The target is the tRNA threonylcarbamoyladenosine biosynthesis protein TsaE from Desulfobulbaceae bacterium A2.

Target sequence: MSTFSLPDPDRTQAWGMRLGAMLRAGDCLLLTGGLGAGKTTLTQAIALGLGLPADVPVTSPSFSLLHQYPGGRLPLAHLDLYRLSGPADVESSGLLEYLAPGDEVVVVEWPDRLGPYMPPDCLEIVLDIPRGGQGRTVTLVPHGSGWQERLLFVSSLLP

Starting minibinder sequence: MSENEPLVIDLRLLRAYGFRSIREVRRALREAGLNPQLTVVLDQPVSPEQERRLRELAAAYAASR

A model of the two together, with the target as the first chain:
């Protein structure tokens, strides 16, 4: 587990782009944090690091569960589970297939809705807003031995 | 023309046209040489054009199997 700070949106973008550049097919990232914590902003930075064109909007629209973006070094599947209530909704949504490794990078916002369907091999990224401070506190929680080994490299990506 | 825009599907609609999964729709798009960008919505009507695109994709995919 590793914790660090991103003091402003430019640093969030730089770190997210470097993270996106190192991702492999089948990697799954879980983004945890409240509304306004920067999950979608980080997802956009990751997409840029994967090589998606900057003019492709990466957004978290109210009614969309999944956006697939094919144009980068690897395809990106962006899941937003905000509107789902829990694991039963996840199962009925048809999204379980994205929780097993495939040919894309998967980014999941609001992963607490997964319950027992949380992937055994994933990187959890927890975004918090410091009390009284500015910027974001980032906590990296590796799941599975592969991500435990990769954690030091991911932590070294700070700009 | 809107054919370069992401295909927008509802989960019920994809099953009605014989697709078993979202990844199967994406595979069908790639095999047809079409834009594989895809958006899935929750319990929302899709436009008649989006439904036409899915119907034609399903026919092409079935013919290639």
């Amino acid at each position: 587990m590793s914790t660090f700070s991103l003091p402003d949106p430019d640093r969030t973008q730089a770190w997210g782009m470097r993270l996106g550049a190192m991702l492999r097919a089948g990697d799954c990232l879980l983004l945890t944090g409240g509304l306004g914590a920067g999950k979608t902003t980080l997802t956009q930075a990751i997409a840029l690091g994967l090589g998606l064109p900057a003019d492709v909007p990466v957004t978290s629209p109210s009614f969309s569960l999944l956006h697939q973006y094919p144009g980068g070094r690897l395809p990106l599947a962006h899941l937003d589970l905000y509107r789902l209530s829990g694991p039963a909704d996840v199962e009925s949504s048809g999204l379980l297939e994205y929780l097993a490794p495939g040919d894309e990078v998967v980014v999941v916002e609001w992963p607490d809705r997964l319950g027992p369907y949380m992937p055994p091999d994933c990187l959890e990224i927890v975004l918090d807003i410091p009390r009284g401070g500015q910027g974001r506190t980032v906590t990296l929680v590796p799941h599975g031995s592969g991500w435990q080994e990769r954690l030091l490299f991911v932590s070294s990506l700070l700009p | 023309m809107s054919e370069n825009e992401p295909l927008v599907i509802d989960l019920r609609l994809l099953r009605a046209y014989g697709f078993r999964s979202i990844r199967e729709v994406r595979r069908a798009l790639r095999e047809a040489g079409l834009n594989p960008q895809l958006t899935v919505v929750l319990d929302q009507p899709v436009s008649p054009e989006q439904e036409r695109r899915l119907r034609e994709l399903a026919a092409a995919y079935a013919a290639s199997r």

All structures and binding outcomes here are computer predictions, not measurements.

The first step makes two loop mutations in the binder, Gln37 to His and Leu42 to Ile. Gln37 rests against the target's Tyr69 and Pro70, while Leu42 contacts Leu65 and forms a backbone hydrogen bond with Phe63. Relative to the starting design, the pair is computed to be unfavorable. The variant has no reliably predicted binding position, and the effects of the two mutations cannot be separated.

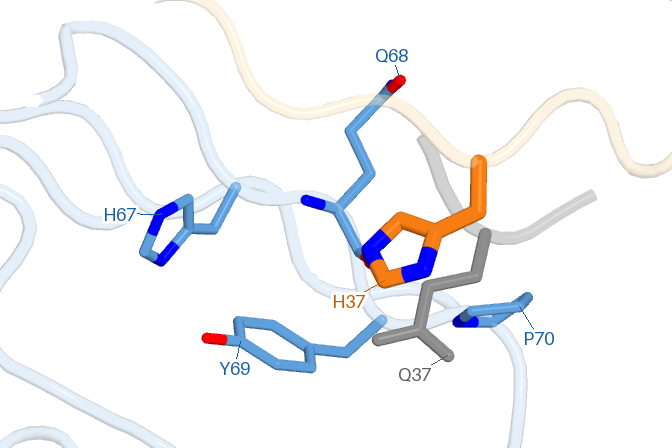
Gln37 to His near the target's His67, Gln68, Tyr69 and Pro70, with the old side chain gray, the new one orange and target residues blue. Each close-up shows one of several predicted models, with close polar atoms joined by dashes; a bond that most other predictions lack is treated as absent in the text.

Step 2 changes Arg23 to Gln in the binder's second helix. The arginine lies against the target's Glu97 and Tyr98, hydrogen-bonds with Glu97, and forms salt bridges with Glu97 and Glu104. This mutation is computed to be unfavorable, leaving the starting design as the running best. No dependable complex emerges, probably because neutral glutamine cannot balance this acidic patch.

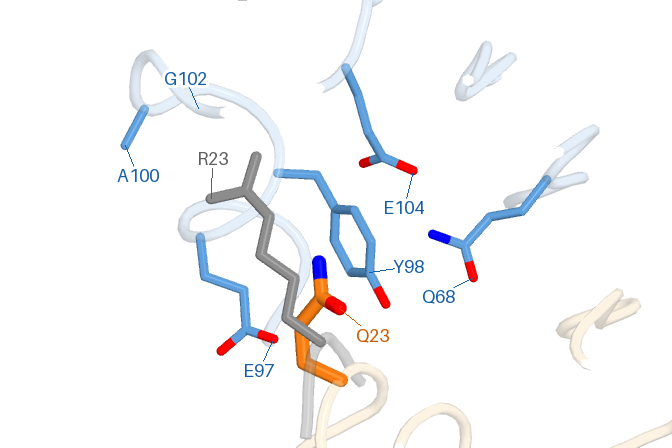
Arg23 to Gln, with target residues including Glu97, Tyr98 and Glu104.

Step 3 mutates Arg26 to His in the same helix, where the arginine forms salt bridges with the target's Asp103 and Glu104. The change is computed to be strongly favorable, and the variant becomes the running best. His26 gives up those salt bridges to lie against the target's Gln68 and hydrogen-bond with it, while the binder's Arg23 gains a hydrogen bond to the backbone of Ala100. A compact ring may fit here better than a second long, positive side chain.

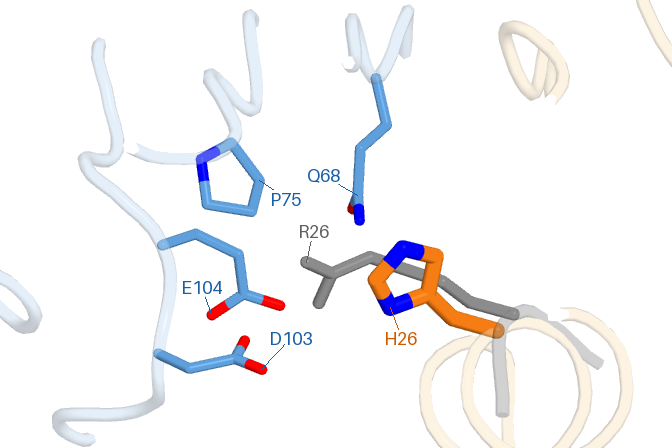
Arg26 to His, with the target's Gln68, Pro75, Asp103 and Glu104.

Step 4 replaces that Gln68 partner, taking the binder's His26 to Phe. The result is computed to be about neutral, and histidine stays. Phe26 contacts the target's Gln68 and Pro75 without a hydrogen bond. This suggests that ring packing, or simply the removal of arginine, matters more than the bond.

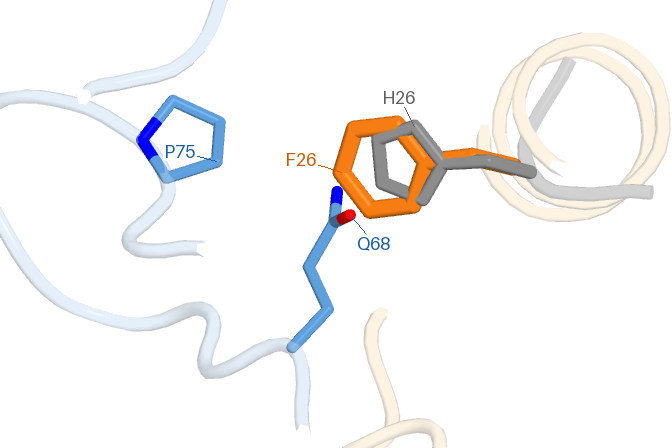
His26 to Phe, with the target's Gln68 and Pro75.

In step 5, the binder's Pro36, a loop residue that only grazes the target's Pro70, becomes Tyr. The substitution is computed to be unfavorable and is dropped. Tyrosine also makes little contact with Pro70, and the binder's Asn35 loses its contact there, although His26 now reaches Pro75. The bulky ring may disturb the loop without gaining a partner.

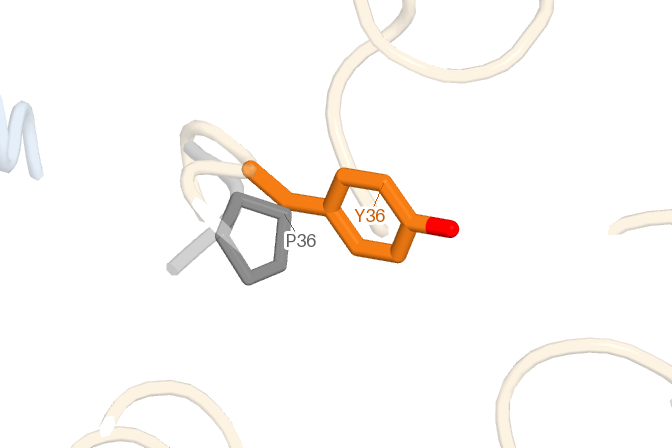
Pro36 to Tyr, with no target residue near enough to be drawn.

Step 6 changes Leu38 to Ala in the binder's second strand, where the leucine pairs backbone to backbone with the target's Gln68. Computed to be strongly unfavorable, the mutation is discarded. The complex is no longer predicted with confidence. The contacts do not explain this, since alanine can form the same backbone bond, but leucine may help hold the strand in shape.

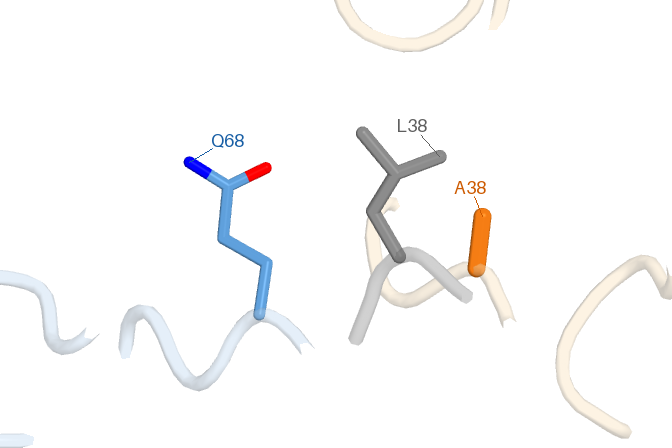
Leu38 to Ala, with the target's Gln68.

Step 7 mutates Gln44 to Glu in a binder loop, where the glutamine hydrogen-bonds to the backbone of the target's Phe63. This is computed to be favorable, giving a new running best. Glu44 trades that bond for a salt bridge with the target's Arg83. Because the two side chains are nearly the same size, the added negative charge is the likely cause.

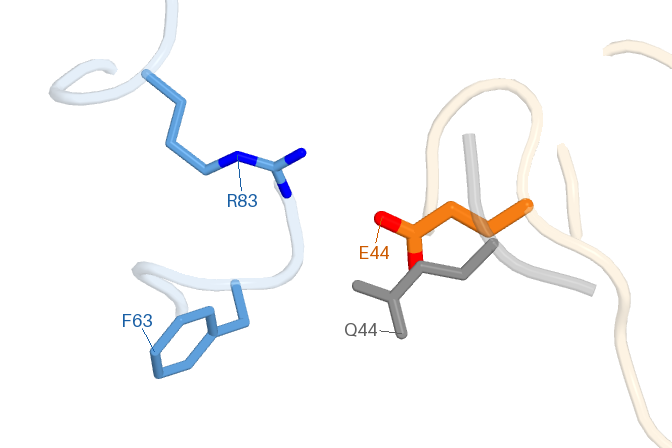
Gln44 to Glu, with the target's Phe63 and Arg83.

Step 8 combines Leu11 to Tyr in the binder's first helix, Pro36 to Met in a loop, and Thr39 to Val in the second strand. Leu11 touches the target's Ser93, Pro36 brushes Gln68 and Pro70, and Thr39 lies against His67. Together they are computed to be favorable, and all three are carried forward. Tyr11 covers both Ser93 and Gly94, the binder's Ile22 also reaches Gly94, and Met36 and Val39 keep their predecessors' contacts. Broader packing around Gly94 may contribute, though this step alone cannot assign the credit.

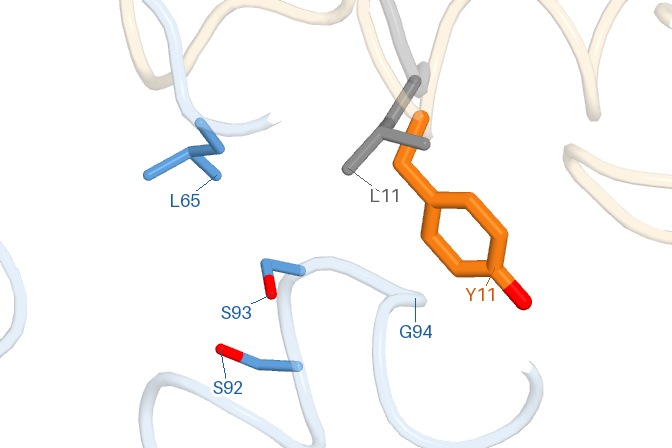
Leu11 to Tyr, with the target's Leu65, Ser92, Ser93 and Gly94.

Step 9 changes Val40 to Pro in the binder's second strand. The valine sits against the target's Leu66 and forms backbone hydrogen bonds with Leu65 and Leu66. The mutation is computed to be highly unfavorable and is not kept. The binder's placement becomes uncertain, most likely because proline lacks a backbone NH and breaks the pairing between binder and target strands.

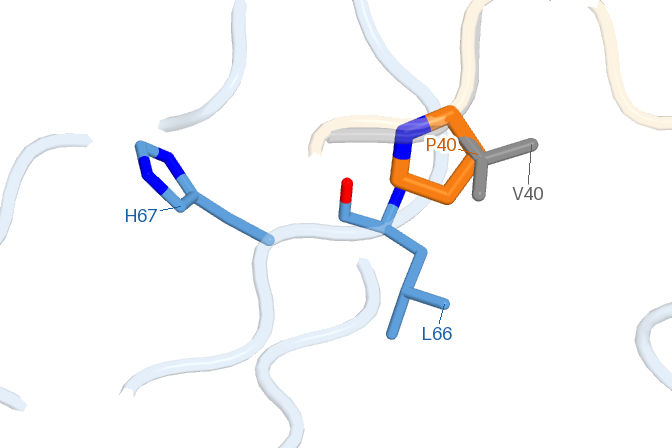
Val40 to Pro, laid onto the earlier design's pose, with the target's Leu66 and His67.

In step 10, Asn4 becomes Ser in a binder loop that has no consistent contact with the target. The change is computed to make essentially no difference, so Asn4 remains. Serine likewise finds no steady partner, as expected for a position away from the interface.

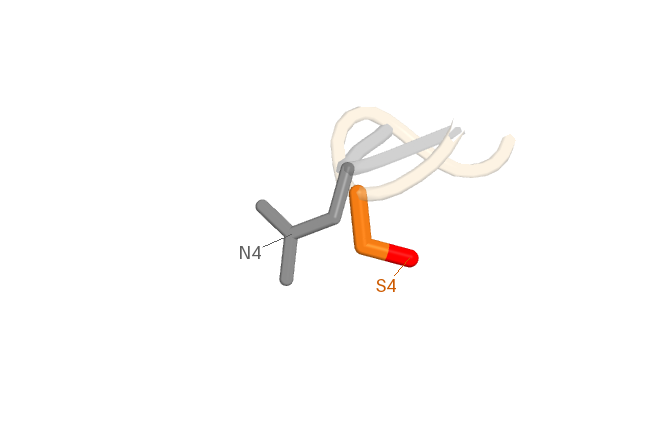
Asn4 to Ser, with no target residue near enough to be drawn.

Step 11 makes the binder mutations Arg23 to Glu, Leu38 to Asn and Val40 to Ile. Arg23 engages the target's Glu97, Tyr98, Ala100 and Glu104, while Leu38 and Val40 pair with the target strand at Gln68, Leu65 and Leu66. The set is computed to be strongly unfavorable, and none is retained. No trustworthy arrangement is predicted. Charge repulsion at position 23 and the loss of Leu38 are both plausible causes, and the effect of Ile40 is unresolved.

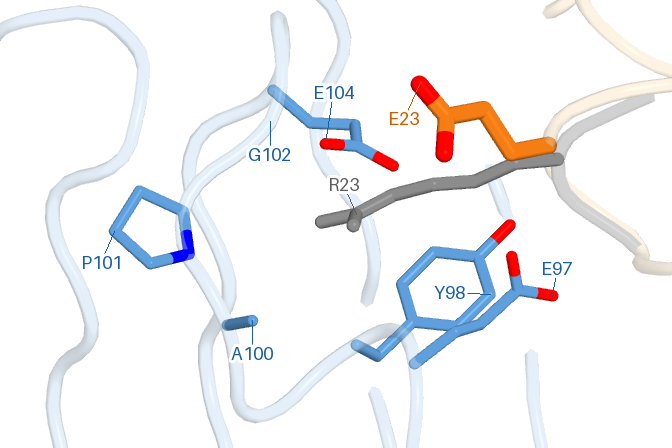
Arg23 to Glu, laid onto the earlier design's pose, with target residues including Glu97, Tyr98 and Glu104.

Step 12 introduces Val41 to Ile and Leu42 to Ile where the binder's second strand runs into a loop. Val41 contacts the target's Ser64, and Leu42 contacts Leu65. This pair is computed to be favorable and enters the running best. Ile41 lies against Phe63, while Ile42 bonds to the Phe63 backbone and touches Leu65 and Arg83. The binder's Asp43 also gains contact with Phe63 and a salt bridge with Arg83. The isoleucines may extend the strand pairing, although neither is tested alone. Ile42 is thus tolerated here, despite its presence in the unfavorable pair of step 1.

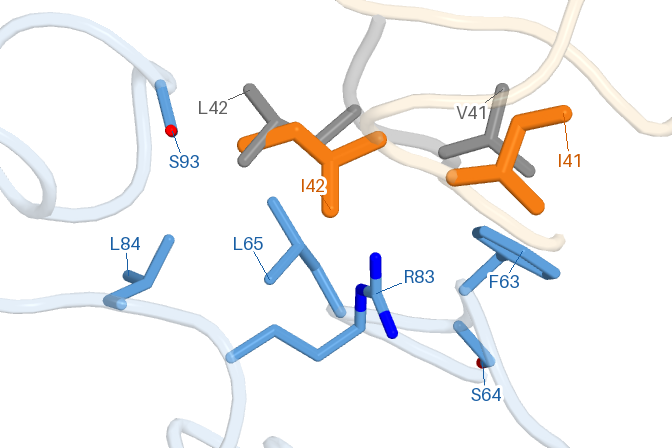
Val41 to Ile and Leu42 to Ile, with target residues including Phe63, Ser64, Leu65 and Arg83.

Step 13 combines Arg23 to Gln, Val40 to Glu and Glu44 to Leu in the binder. Arg23 occupies the target's acidic patch, Val40 pairs with Leu65 and Leu66, and Glu44 by now rests on Phe63. The combination is computed to be very unfavorable and is set aside. The prediction does not settle on a complex. Gln23 is already unfavorable alone in step 2, and a charge beside nonpolar Leu66 may add to the penalty.

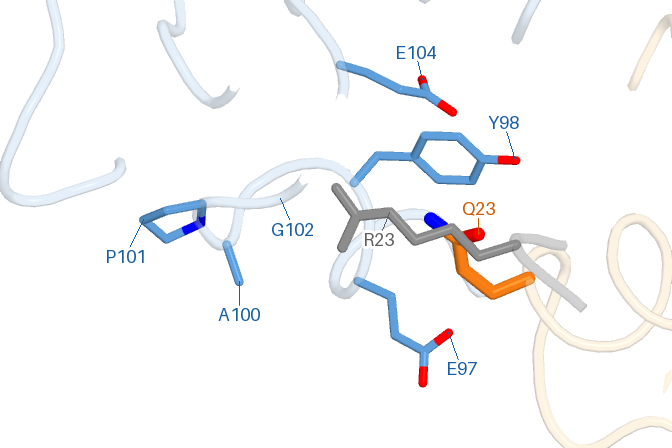
Arg23 to Gln, with target residues including Glu97, Tyr98, Ala100 and Glu104.

Step 14 returns the binder's Tyr11, which covers the target's Ser93 and Gly94, to Leu. The reversion is computed to be strongly unfavorable, so tyrosine stays. Leucine reaches only Ser93. Farther away, the binder's Gln37 no longer packs against His67, and Ile41 and Ile42 lose their contacts with Phe63. This isolates a contribution from Tyr11, whose ring appears to help seat the whole binder.

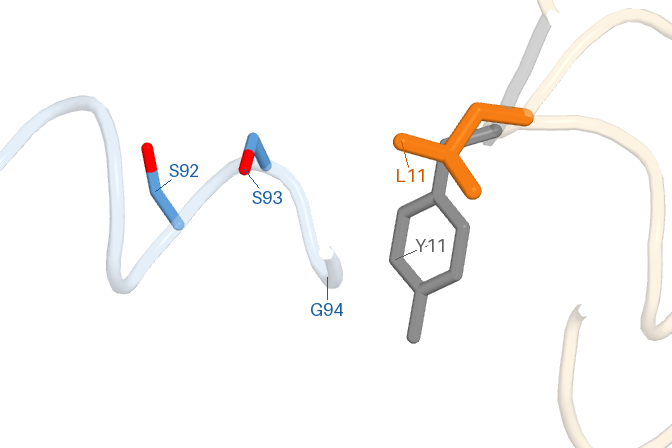
Tyr11 to Leu, with the target's Ser92, Ser93 and Gly94.

Step 15 makes the binder mutations Tyr11 to Trp, Asn35 to Arg and Asp43 to Glu. Tyr11 lies over the target's Ser93 and Gly94. In the binder's loops, Asn35 touches Pro70, and Asp43 contacts Phe63 and forms a salt bridge with Arg83. The three are computed to be strongly unfavorable together and are rejected. Trp11 keeps the tyrosine's partners, but Arg35 only skims Pro70 and Gly71, Glu43 loses the salt bridge, and the binder's Gln37 loses contact with His67. The longer loop side chains may fit poorly, though tryptophan could share the responsibility.

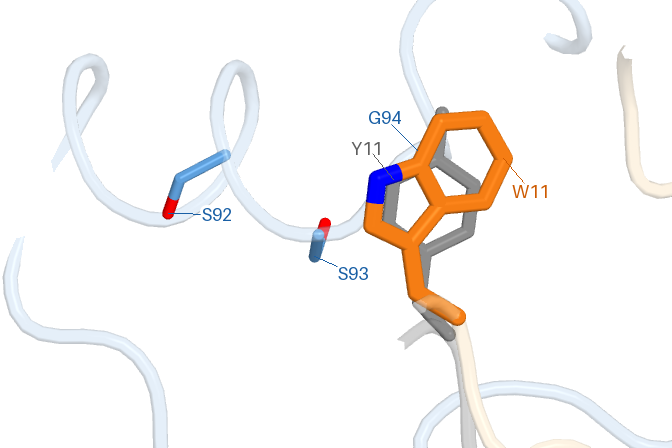
Tyr11 to Trp, with the target's Ser92, Ser93 and Gly94.

Step 16 mutates the binder's Val40, paired with the target's Leu65 and Leu66, to Trp. This substitution is computed to be unfavorable, and valine is retained. Trp40 contacts Leu65, Leu66 and Leu95 and hydrogen-bonds to the backbone of Ser93. However, the backbone bond with Leu65 disappears, and the binder's Asp43 and Glu44 leave Phe63. The large ring probably gains its contacts at the expense of strand alignment.

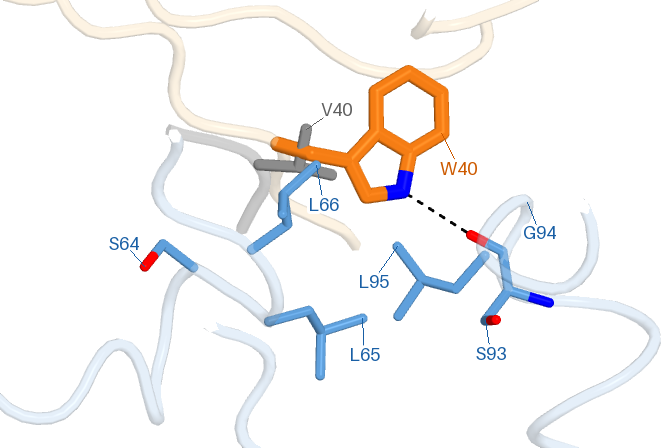
Val40 to Trp, with target residues including Leu65, Leu66, Ser93 and Leu95.

Step 17 changes the binder's Arg23 to Asn, Gln37 to Asn and Ile42 to Ser. Arg23 engages the target's Glu97 and Glu104, Gln37 hydrogen-bonds with His67 and touches Tyr69 and Pro70, and Ile42 contacts Phe63, Leu65 and Arg83. The set is computed to be markedly unfavorable, and the running best is unchanged. No binding position can be assigned reliably. Each new side chain is smaller, so lost charge, reach and packing may all contribute.

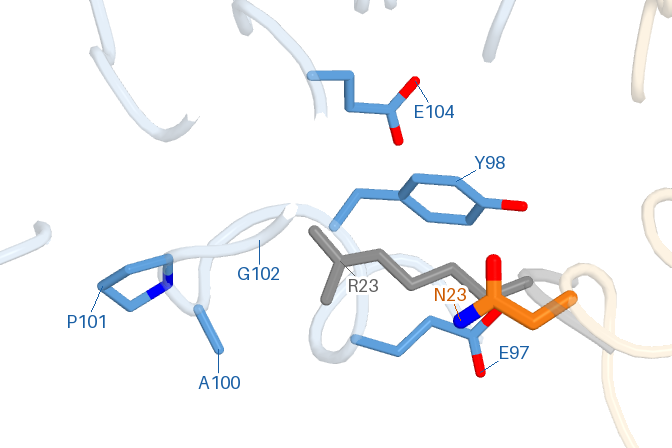
Arg23 to Asn, with target residues including Glu97, Tyr98 and Glu104.

The best design overall is that of step 12, which has a confidently modelled interface and is predicted to bind far better than the start. It carries Leu11 to Tyr, Arg26 to His, Pro36 to Met, Thr39 to Val, Val41 to Ile, Leu42 to Ile and Gln44 to Glu.

Final minibinder sequence: MSENEPLVIDYRLLRAYGFRSIREVHRALREAGLNMQLVVIIDEPVSPEQERRLRELAAAYAASR

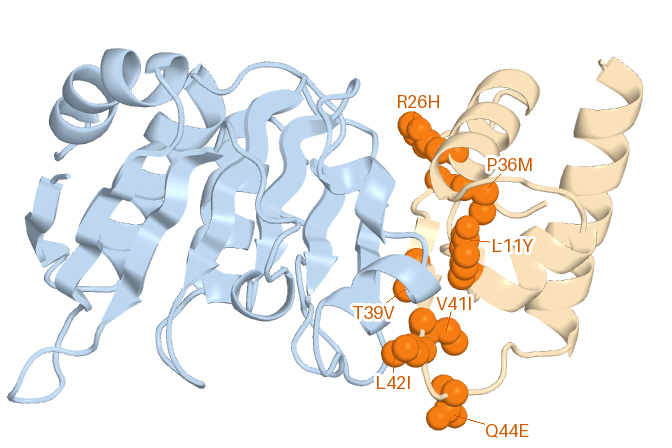
The whole final complex, with the target pale blue, the binder pale orange and side chains that differ from the start as orange spheres.

For this target, the predictions favor a binder strand that pairs with the segment from Phe63 to Gln68, using leucine at binder position 38, a compact valine at 40 and, as a pair, isoleucines at 41 and 42. They favor arginine at 23 against the target's Glu97, Tyr98 and Glu104, histidine or phenylalanine at 26 against Gln68, and tyrosine at 11 over Ser93 and Gly94. Negative charge near the target's Arg83 is also favored, supplied in the final design by Asp43 and Glu44, with Asp43 forming the salt bridge. Gln37 contacts the target's His67, Tyr69 and Pro70, although its contribution is never isolated.

The predictions argue against replacing Arg23, restoring Arg26 or Leu11, shrinking Leu38, placing tyrosine at 36, and putting proline or tryptophan at 40. Added contacts do not guarantee better predicted binding, especially when they come at the cost of the backbone pairing.